# Minibinder design review: glutathione peroxidase

Target, glutathione peroxidase: MTIYDYSVERPDGSTLDLADLKGKVLLIVNTATRCGFTSQYKDLQALYDSYHDQGLEIIDIPCNQFKDQAPGSDQDIQAFCQLNYQTEFPQMKKAKVNGPDQLDLYRYLKSQQAFHGFGKSAKGLALAAMLKVQDKNYQQNPDIKWNFTKFLVDRNGQVVARYEPSHSLKKLRRHVESLL

Starting binder: QKVLSEEEYLKQKEMMDKFVPALKEIVKKANKEAGDDDEEEAEELIEKLKRDVRFIYFGNDFEFSEEEQ

Structure prediction before any mutation:
């Protein structure tokens, strides 16, 4: 099994086969429109602007599983992101990333990169406190913990990193650069 | 900003009160590791973390409804 055995659905019902992205660096992100981290769309677009022509693709998976912070239709979400953040990277049909109905892509991603904490930043500590209350066993499984969790895939299709929403976007940018 | 009814505000406050003990525990552990016992600094960090929890968990700042009183 490689990342290229998986596909995701676009809002129009068509399929994005990840095999069509062979040779690219991929950044796969579960997203939301009403989250304290939603401003990260600016950083994702800046990364896309800088590196798309050099082989970076960003795959945006809207997900409503974390406190219902991605409400509305796929069209509502597309409109919000285009109006507020002028995003140009592909945005998929809203999907689940945890539980029995999760995307097979996310079962695979989580099998390749485990959860290793939120870090020691203020937002990382806040997330740790939230998760400790909501799911006292959160450290013991690879499930997605919150909106804007990111998986980084190298040009050979290896899932080389996982970044929680509180992790350094500067470190993420440097890691992307090293893979291009 | 979203304006909440009294009922919604009380539910959010109730949930926030569940997060506060976890926040205090995290700050206490950090102070112990640093060997620092500055109570004012600990309280300031706790208030900062509460704001981060509000943005992360609830999405935005909230106001009490003007019709509350």
């Amino acid at each position: 099994m490689t990342i290229y055995d998986y596909s995701v659905e676009r809002p129009d019902g068509s399929t994005l086969d990840l095999a069509d992205l062979k040779g690219k660096v991929l950044l796969i992100v579960n997203t939301a429109t009403r989250c304290g981290f939603t401003s990260q769309y600016k950083d994702l677009q800046a990364l896309y602007d800088s590196y798309h022509d050099q082989g970076l693709e960003i795959i945006d998976i809207p997900c409503n599983q974390f406190k219902d912070q991605a409400p509305g239709s796929d069209q509502d979400i597309q409109a919000f992101c285009q109006l507020n953040y002028q995003t140009e990277f592909p945005q998929m049909k809203k999907a689940k990333v945890n539980g029995p109905d999760q995307l097979d892509l996310y079962r695979y991603l989580k099998s390749q990169q485990a959860f290793h904490g939120f870090g020691k930043s203020a937002k990382g500590l806040a997330l740790a406190a939230m998760l400790k209350v909501q799911d006292k066993n959160y450290q013991q499984n690879p499930d997605i913990k919150w909106n804007f969790t990111k998986f980084l895939v190298d040009r050979n299709g290896q899932v080389v990193a996982r970044y929680e929403p509180s992790h350094s976007l500067k470190k993420l940018r440097r890691h992307v650069e090293s893979l291009l | 900003q979203k304006v909440l009814s009294e009922e919604e505000y009380l539910k959010q406050k109730e949930m926030m009160d569940k997060f506060v003990p976890a926040l205090k525990e995290i700050v206490k552990k950090a102070n112990k590791e640093a060997g620092d016992d500055d109570e004012e600094e600990a309280e300031e960090l706790i208030e900062k973390l509460k704001r981060d929890v509000r943005f992360i968990y609830f999405g935005n700042d909230f106001e009490f409804s003007e019709e509350e009183q």

All structures and outcomes here are computed predictions, not laboratory measurements.

## Trial 1: E25Q/I56M

Binder E25 forms a salt bridge with target K132, while I56 rests against target F37, K123, L127, M130 and W146. Benchmarked against the starting design, E25Q/I56M ranks lower for predicted binding and is dropped. Q25 only grazes K132, and M56 adds A126 but loses W146. The missing charge pair or the poorer fit of a flexible methionine could be responsible.

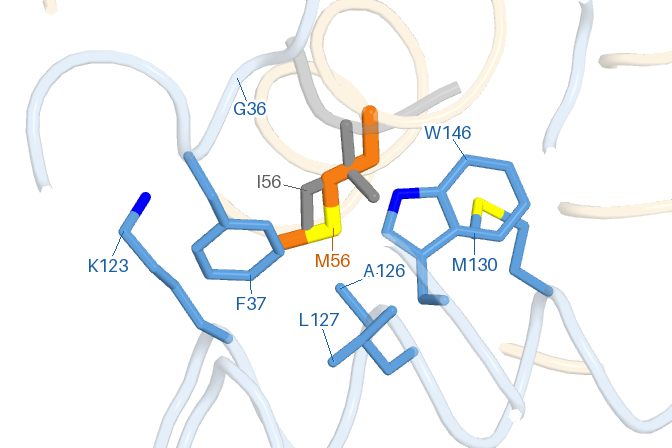
I56M near target F37, M130 and W146, with the old side chain gray, the new one orange and target residues blue. Dashes in these pictures mark polar contacts in a single prediction; the text follows the consensus of the predictions, so the two can differ.

## Trial 2: E25S/I26L

These swaps replace E25, the partner of target K132, and I26, which touches target L125 and A129. The variant keeps roughly the same predicted affinity, and the starting design stays. S25 makes no lasting contact, while L26 meets target A128, A129 and K132. The salt bridge seems dispensable unless leucine compensates, which casts suspicion on I56M in trial 1.

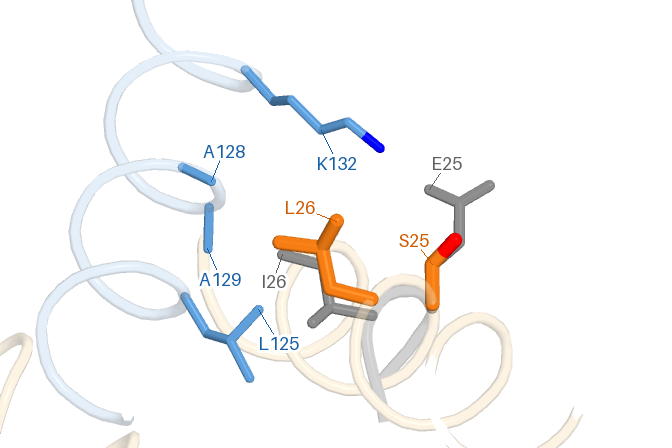
E25S/I26L beside target L125, A128, A129 and K132.

## Trial 3: I26V/D52L

Binder I26 lies against target L125 and A129, and D52 pairs with target K123. With I26V/D52L, binding is expected to increase, and this becomes the best design so far. V26 adds target A128, and L52 contacts A122 and K123. Binder A30 and K48 now reach target L125 and A122, respectively, though I56 loses K123. Closer nonpolar packing may outweigh the lost salt bridge, but neither swap is isolated.

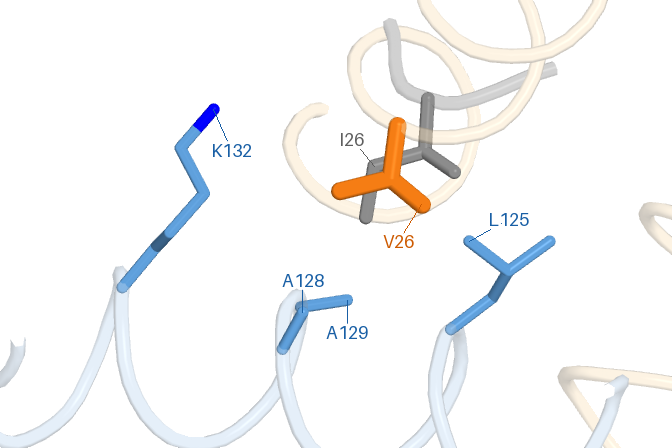
I26V beside target L125, A128, A129 and K132.

## Trial 4: L52F/I56V

Binder L52 touches target A122 and K123, and I56 touches target F37, M130 and W146. With L52F/I56V installed, the binder is predicted to be far inferior. F52 trades A122 for F37 and A126. V56 keeps its nonpolar partners but loses a backbone hydrogen bond with W146. Binder K48 and L49 also shed contacts, so a larger ring alongside a shorter branch may unsettle the second helix.

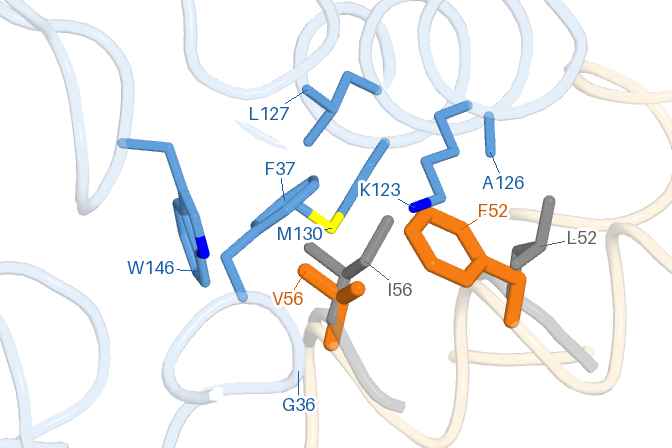
L52F/I56V among target F37, K123, A126, M130 and W146.

## Trial 5: L52V/V53G

Binder L52 covers target A122 and K123, while V53 meets target A126 and M130. Of the two, the best design so far and L52V/V53G, the former is predicted to bind much better. V52 shifts from A122 to A126, G53 scarcely reaches the target, and binder Y57 loses target W146. Smaller side chains probably leave a gap, and glycine may also weaken the helix.

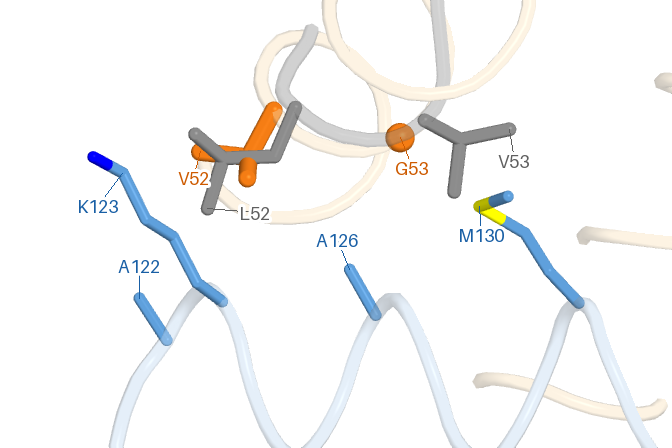
L52V/V53G facing target A122, K123, A126 and M130.

## Trial 6: Y57F/F64H

Binder Y57 contacts target K67, M130, Q134 and W146, with a backbone hydrogen bond to Q69. F64, in a loop, has no persistent target contact. Benchmarked against the best design so far, Y57F/F64H ranks about equally for predicted binding and is not adopted. F57 preserves all those contacts and H64 adds none, suggesting that the ring at 57 matters more than its hydroxyl.

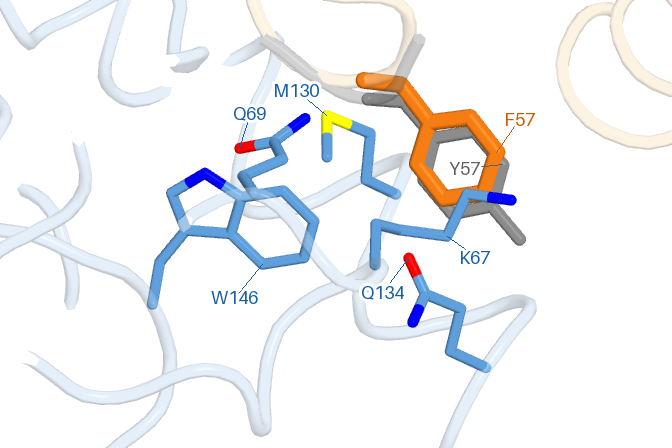
Y57F among target K67, Q69, M130, Q134 and W146.

## Trial 7: F19N/V26W

Binder F19 sits against target M130 and V133, and V26 against target L125, A128 and A129. The F19N/V26W variant loses much of its predicted affinity. It has no reliable bound arrangement, so its contacts are unknown. Asparagine gives up a hydrophobic ring and tryptophan may crowd the target helix; either could suffice.

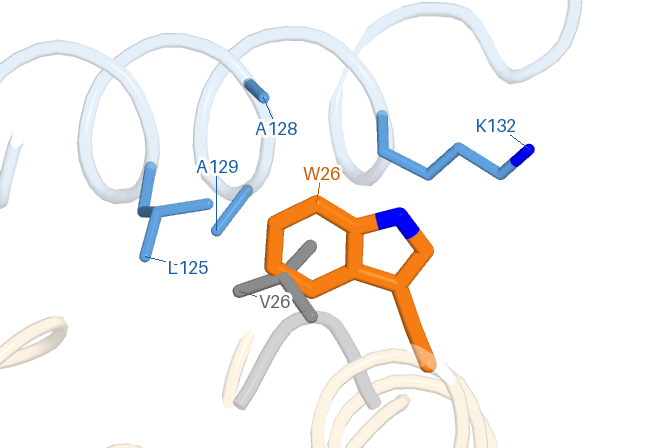
V26W with target L125, A128, A129 and K132.

## Trial 8: F19Y/F64Y

Both swaps add a hydroxyl, to F19 beside target M130 and V133, and to F64, which has no stable target partner. Binding is expected to decrease relative to the best design so far. Y19 keeps its contacts and hydrogen-bonds to target Q134, while Y64 stays unengaged. Binder Y57 gains a hydrogen bond to target K67 but loses Q134 and W146. The new bonds apparently fail to repay the disturbed packing.

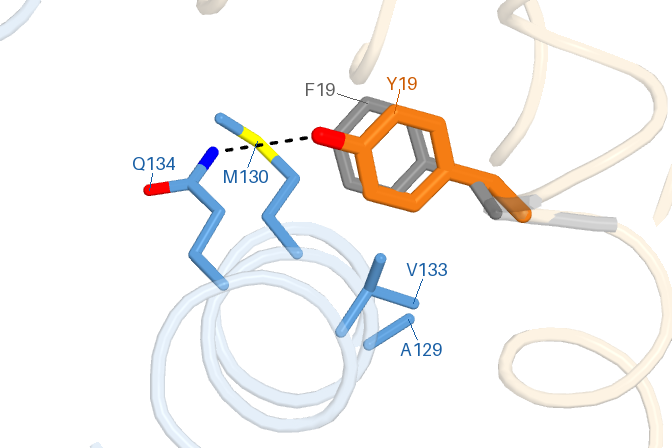
F19Y beside target A129, M130, V133 and Q134.

## Trial 9: L23Y/F64G

Binder L23 touches target A129, while F64 makes no sustained target contact. With L23Y/F64G installed, the modelled binder is far weaker. Y23 still meets only A129 and G64 stays free, but binder A30 loses target L125 and Y57 loses target W146. The bulky ring may pry the surfaces apart, though glycine could also affect the binder's fold.

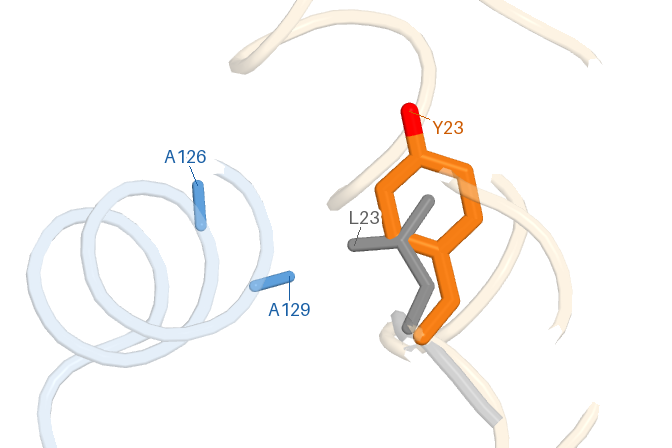
L23Y facing target A126 and A129.

## Trial 10: V26I/L49F

Binder V26 contacts target L125, A128 and A129, and L49 contacts target A122, L125 and A126. Between the best design so far and V26I/L49F, the predictions strongly prefer the former. I26 retains its partners, but F49 loses A126. Binder A30 leaves target L125, and E33 loses its salt bridge with target K120. Since the starting design accommodates I26, crowding by F49 is the likelier cause.

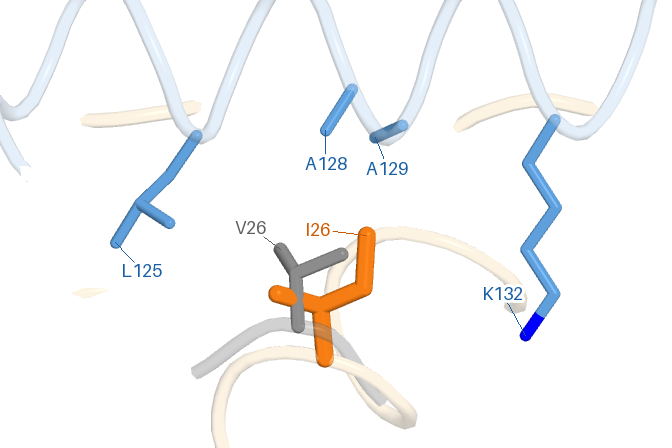
V26I beside target L125, A128, A129 and K132.

## Trial 11: L49K/L52F

Binder L49 spans target A122, L125 and A126, next to L52 on target A122 and K123. Benchmarked against the best design so far, L49K/L52F ranks lower for predicted binding. K49 loses A126, F52 keeps both partners, and binder K48 slips off target A122. A charge probably suits this nonpolar patch poorly, though F52, also present in trial 4, may contribute.

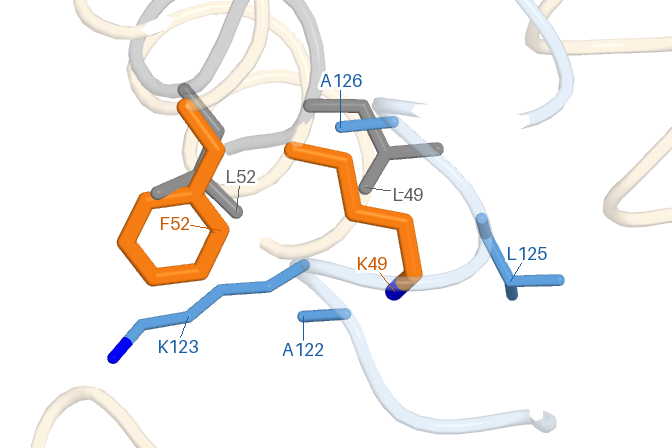
L49K/L52F against target A122, K123, L125 and A126.

## Trial 12: F19H/V53T

Binder F19 and V53 both touch target M130, with F19 also on V133 and V53 on A126. The F19H/V53T variant suffers a large loss of predicted affinity. H19 keeps its partners, T53 loses A126, and binder A30 loses target L125. The shapes change little, so burying polar atoms around M130 is a plausible cost.

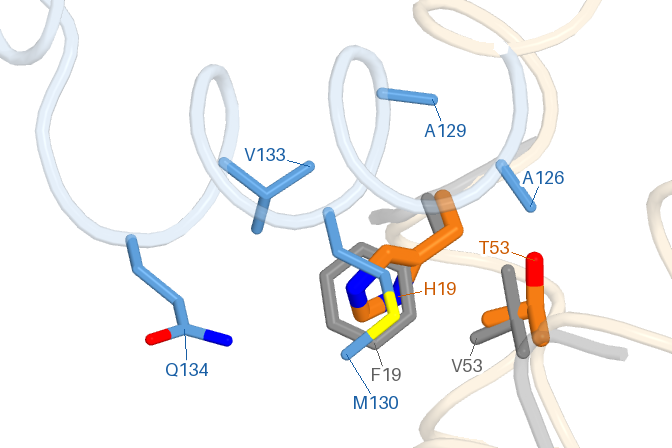
F19H/V53T around target A126, M130 and V133.

## Trial 13: V53R/E63N

Binder V53 nestles against target A126 and M130, while loop residue E63 has no regular target contact. With V53R/E63N, binding is expected to fall steeply, and the complex cannot be modelled with confidence. A long, charged arginine in valine's small nonpolar space is the likelier culprit.

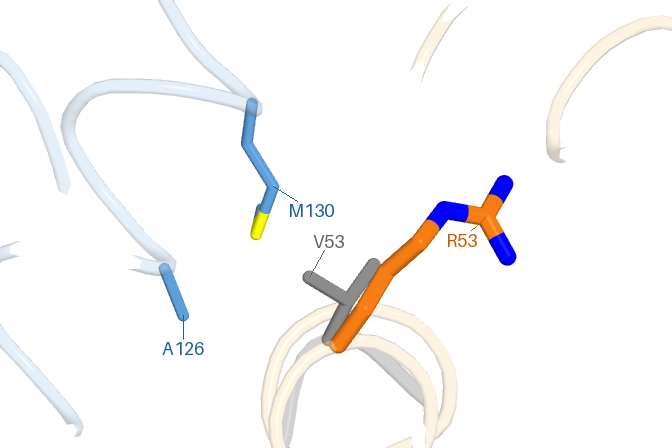
V53R with target A126 and M130.

## Trial 14: L52P/F55Y

Binder L52 lies on target A122 and K123, and F55 shares a backbone hydrogen bond with target G36. With L52P/F55Y installed, the binder is predicted to be much poorer. No dependable placement emerges. Proline cannot donate a backbone hydrogen bond and probably disrupts the second helix, obscuring any effect of Y55.

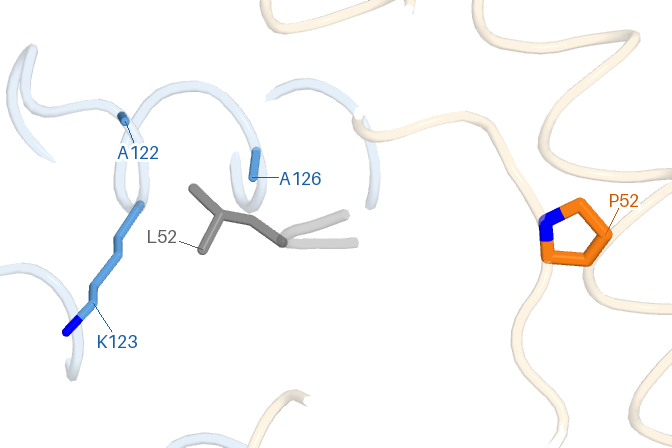
L52P laid onto the earlier design's pose, near target A122, K123 and A126.

## Trial 15: L23I/A30Y

Binder L23 touches target A129, and A30 touches target L125. Of the two, the best design so far and L23I/A30Y, the better predicted binder is the variant, which is carried forward. I23 keeps A129, while Y30 holds L125 and extends to target K120. The ring plausibly covers more nonpolar surface, including the lysine's carbon chain, although I23 may share the credit.

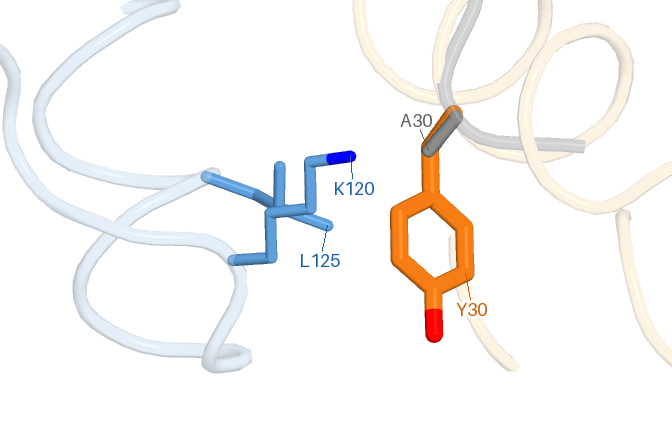
A30Y beside target K120 and L125.

## Trial 16: K29E/R54Q

Neither K29 nor R54 of the binder contacts the target consistently. Benchmarked against the best design so far, K29E/R54Q ranks about level for predicted binding and is not kept. E29 merely brushes target K132, and Q54 finds no partner. Both positions seem too peripheral for charge to matter much.

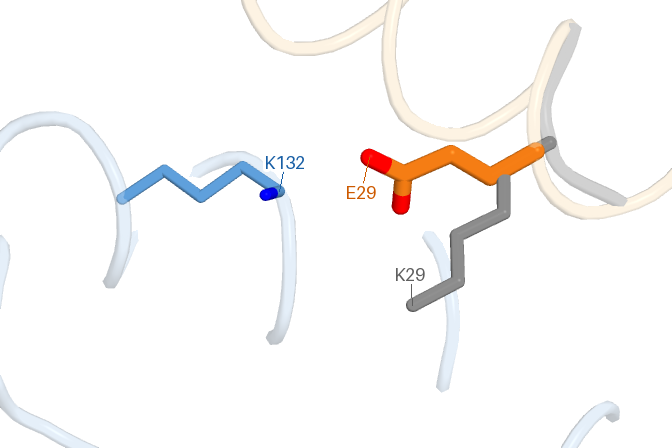
K29E near target K132.

## Trial 17: V53F/F58Q

Binder V53 meets target A126 and M130, while F58 lightly touches target K67 and Q69. The V53F/F58Q variant loses predicted affinity by a wide margin. F53 retains only M130, and Q58 just skims Q69. Binder F19 gains target Q134, but Y57 loses target W146. The ring at 53 probably exceeds the available space, though losing F58 may also matter.

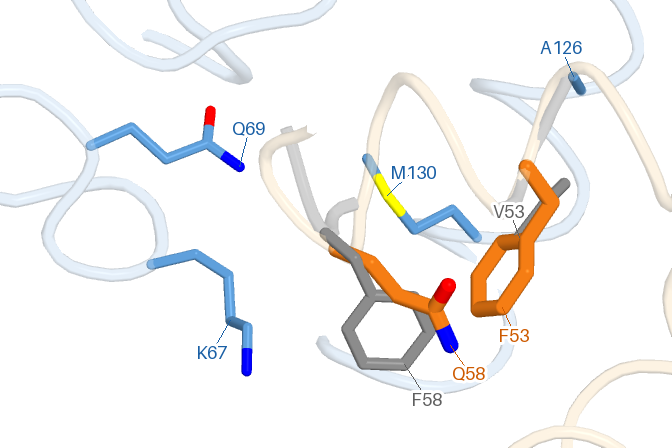
V53F/F58Q near target K67, Q69, A126 and M130.

## Final design: L23I/I26V/A30Y/D52L

The overall best comes from trial 15 and retains the swaps of trial 3. It is predicted to bind better than the start, with a confidently modelled interface.

Final binder: QKVLSEEEYLKQKEMMDKFVPAIKEVVKKYNKEAGDDDEEEAEELIEKLKRLVRFIYFGNDFEFSEEEQ

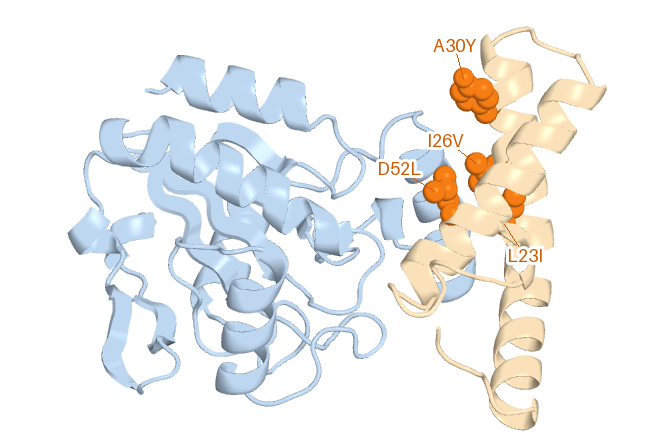
The final complex, with the target pale blue, the binder pale orange and side chains that differ from the start as orange spheres.

## What the target wants

The predictions favor two binder helices presenting snug, nonpolar side chains to the target helix running from A122 to Q134. All swaps were paired, so preferences at single positions are inferences.

On the binder's first helix, they favor phenylalanine at 19 against target M130 and V133, aliphatic residues at 23 and 26 over target A129, and tyrosine at 30 reaching target K120 and L125. On the second, they favor leucines at 49 and 52 around target A122, valine at 53 against target A126 and M130, and isoleucine at 56 by target F37 and W146. Position 57 accepts tyrosine or phenylalanine. Binder positions 25, 29 and 54 appear tolerant, and salt bridges to target K123 and K132 look expendable.

Position 53 seems especially exacting: every variant making it smaller, larger or more polar has far weaker predicted binding. The predictions also argue against polar groups at 19, charge at 49, rings at 23, 26, 49 or 52, and glycine or proline within the second helix's binding face.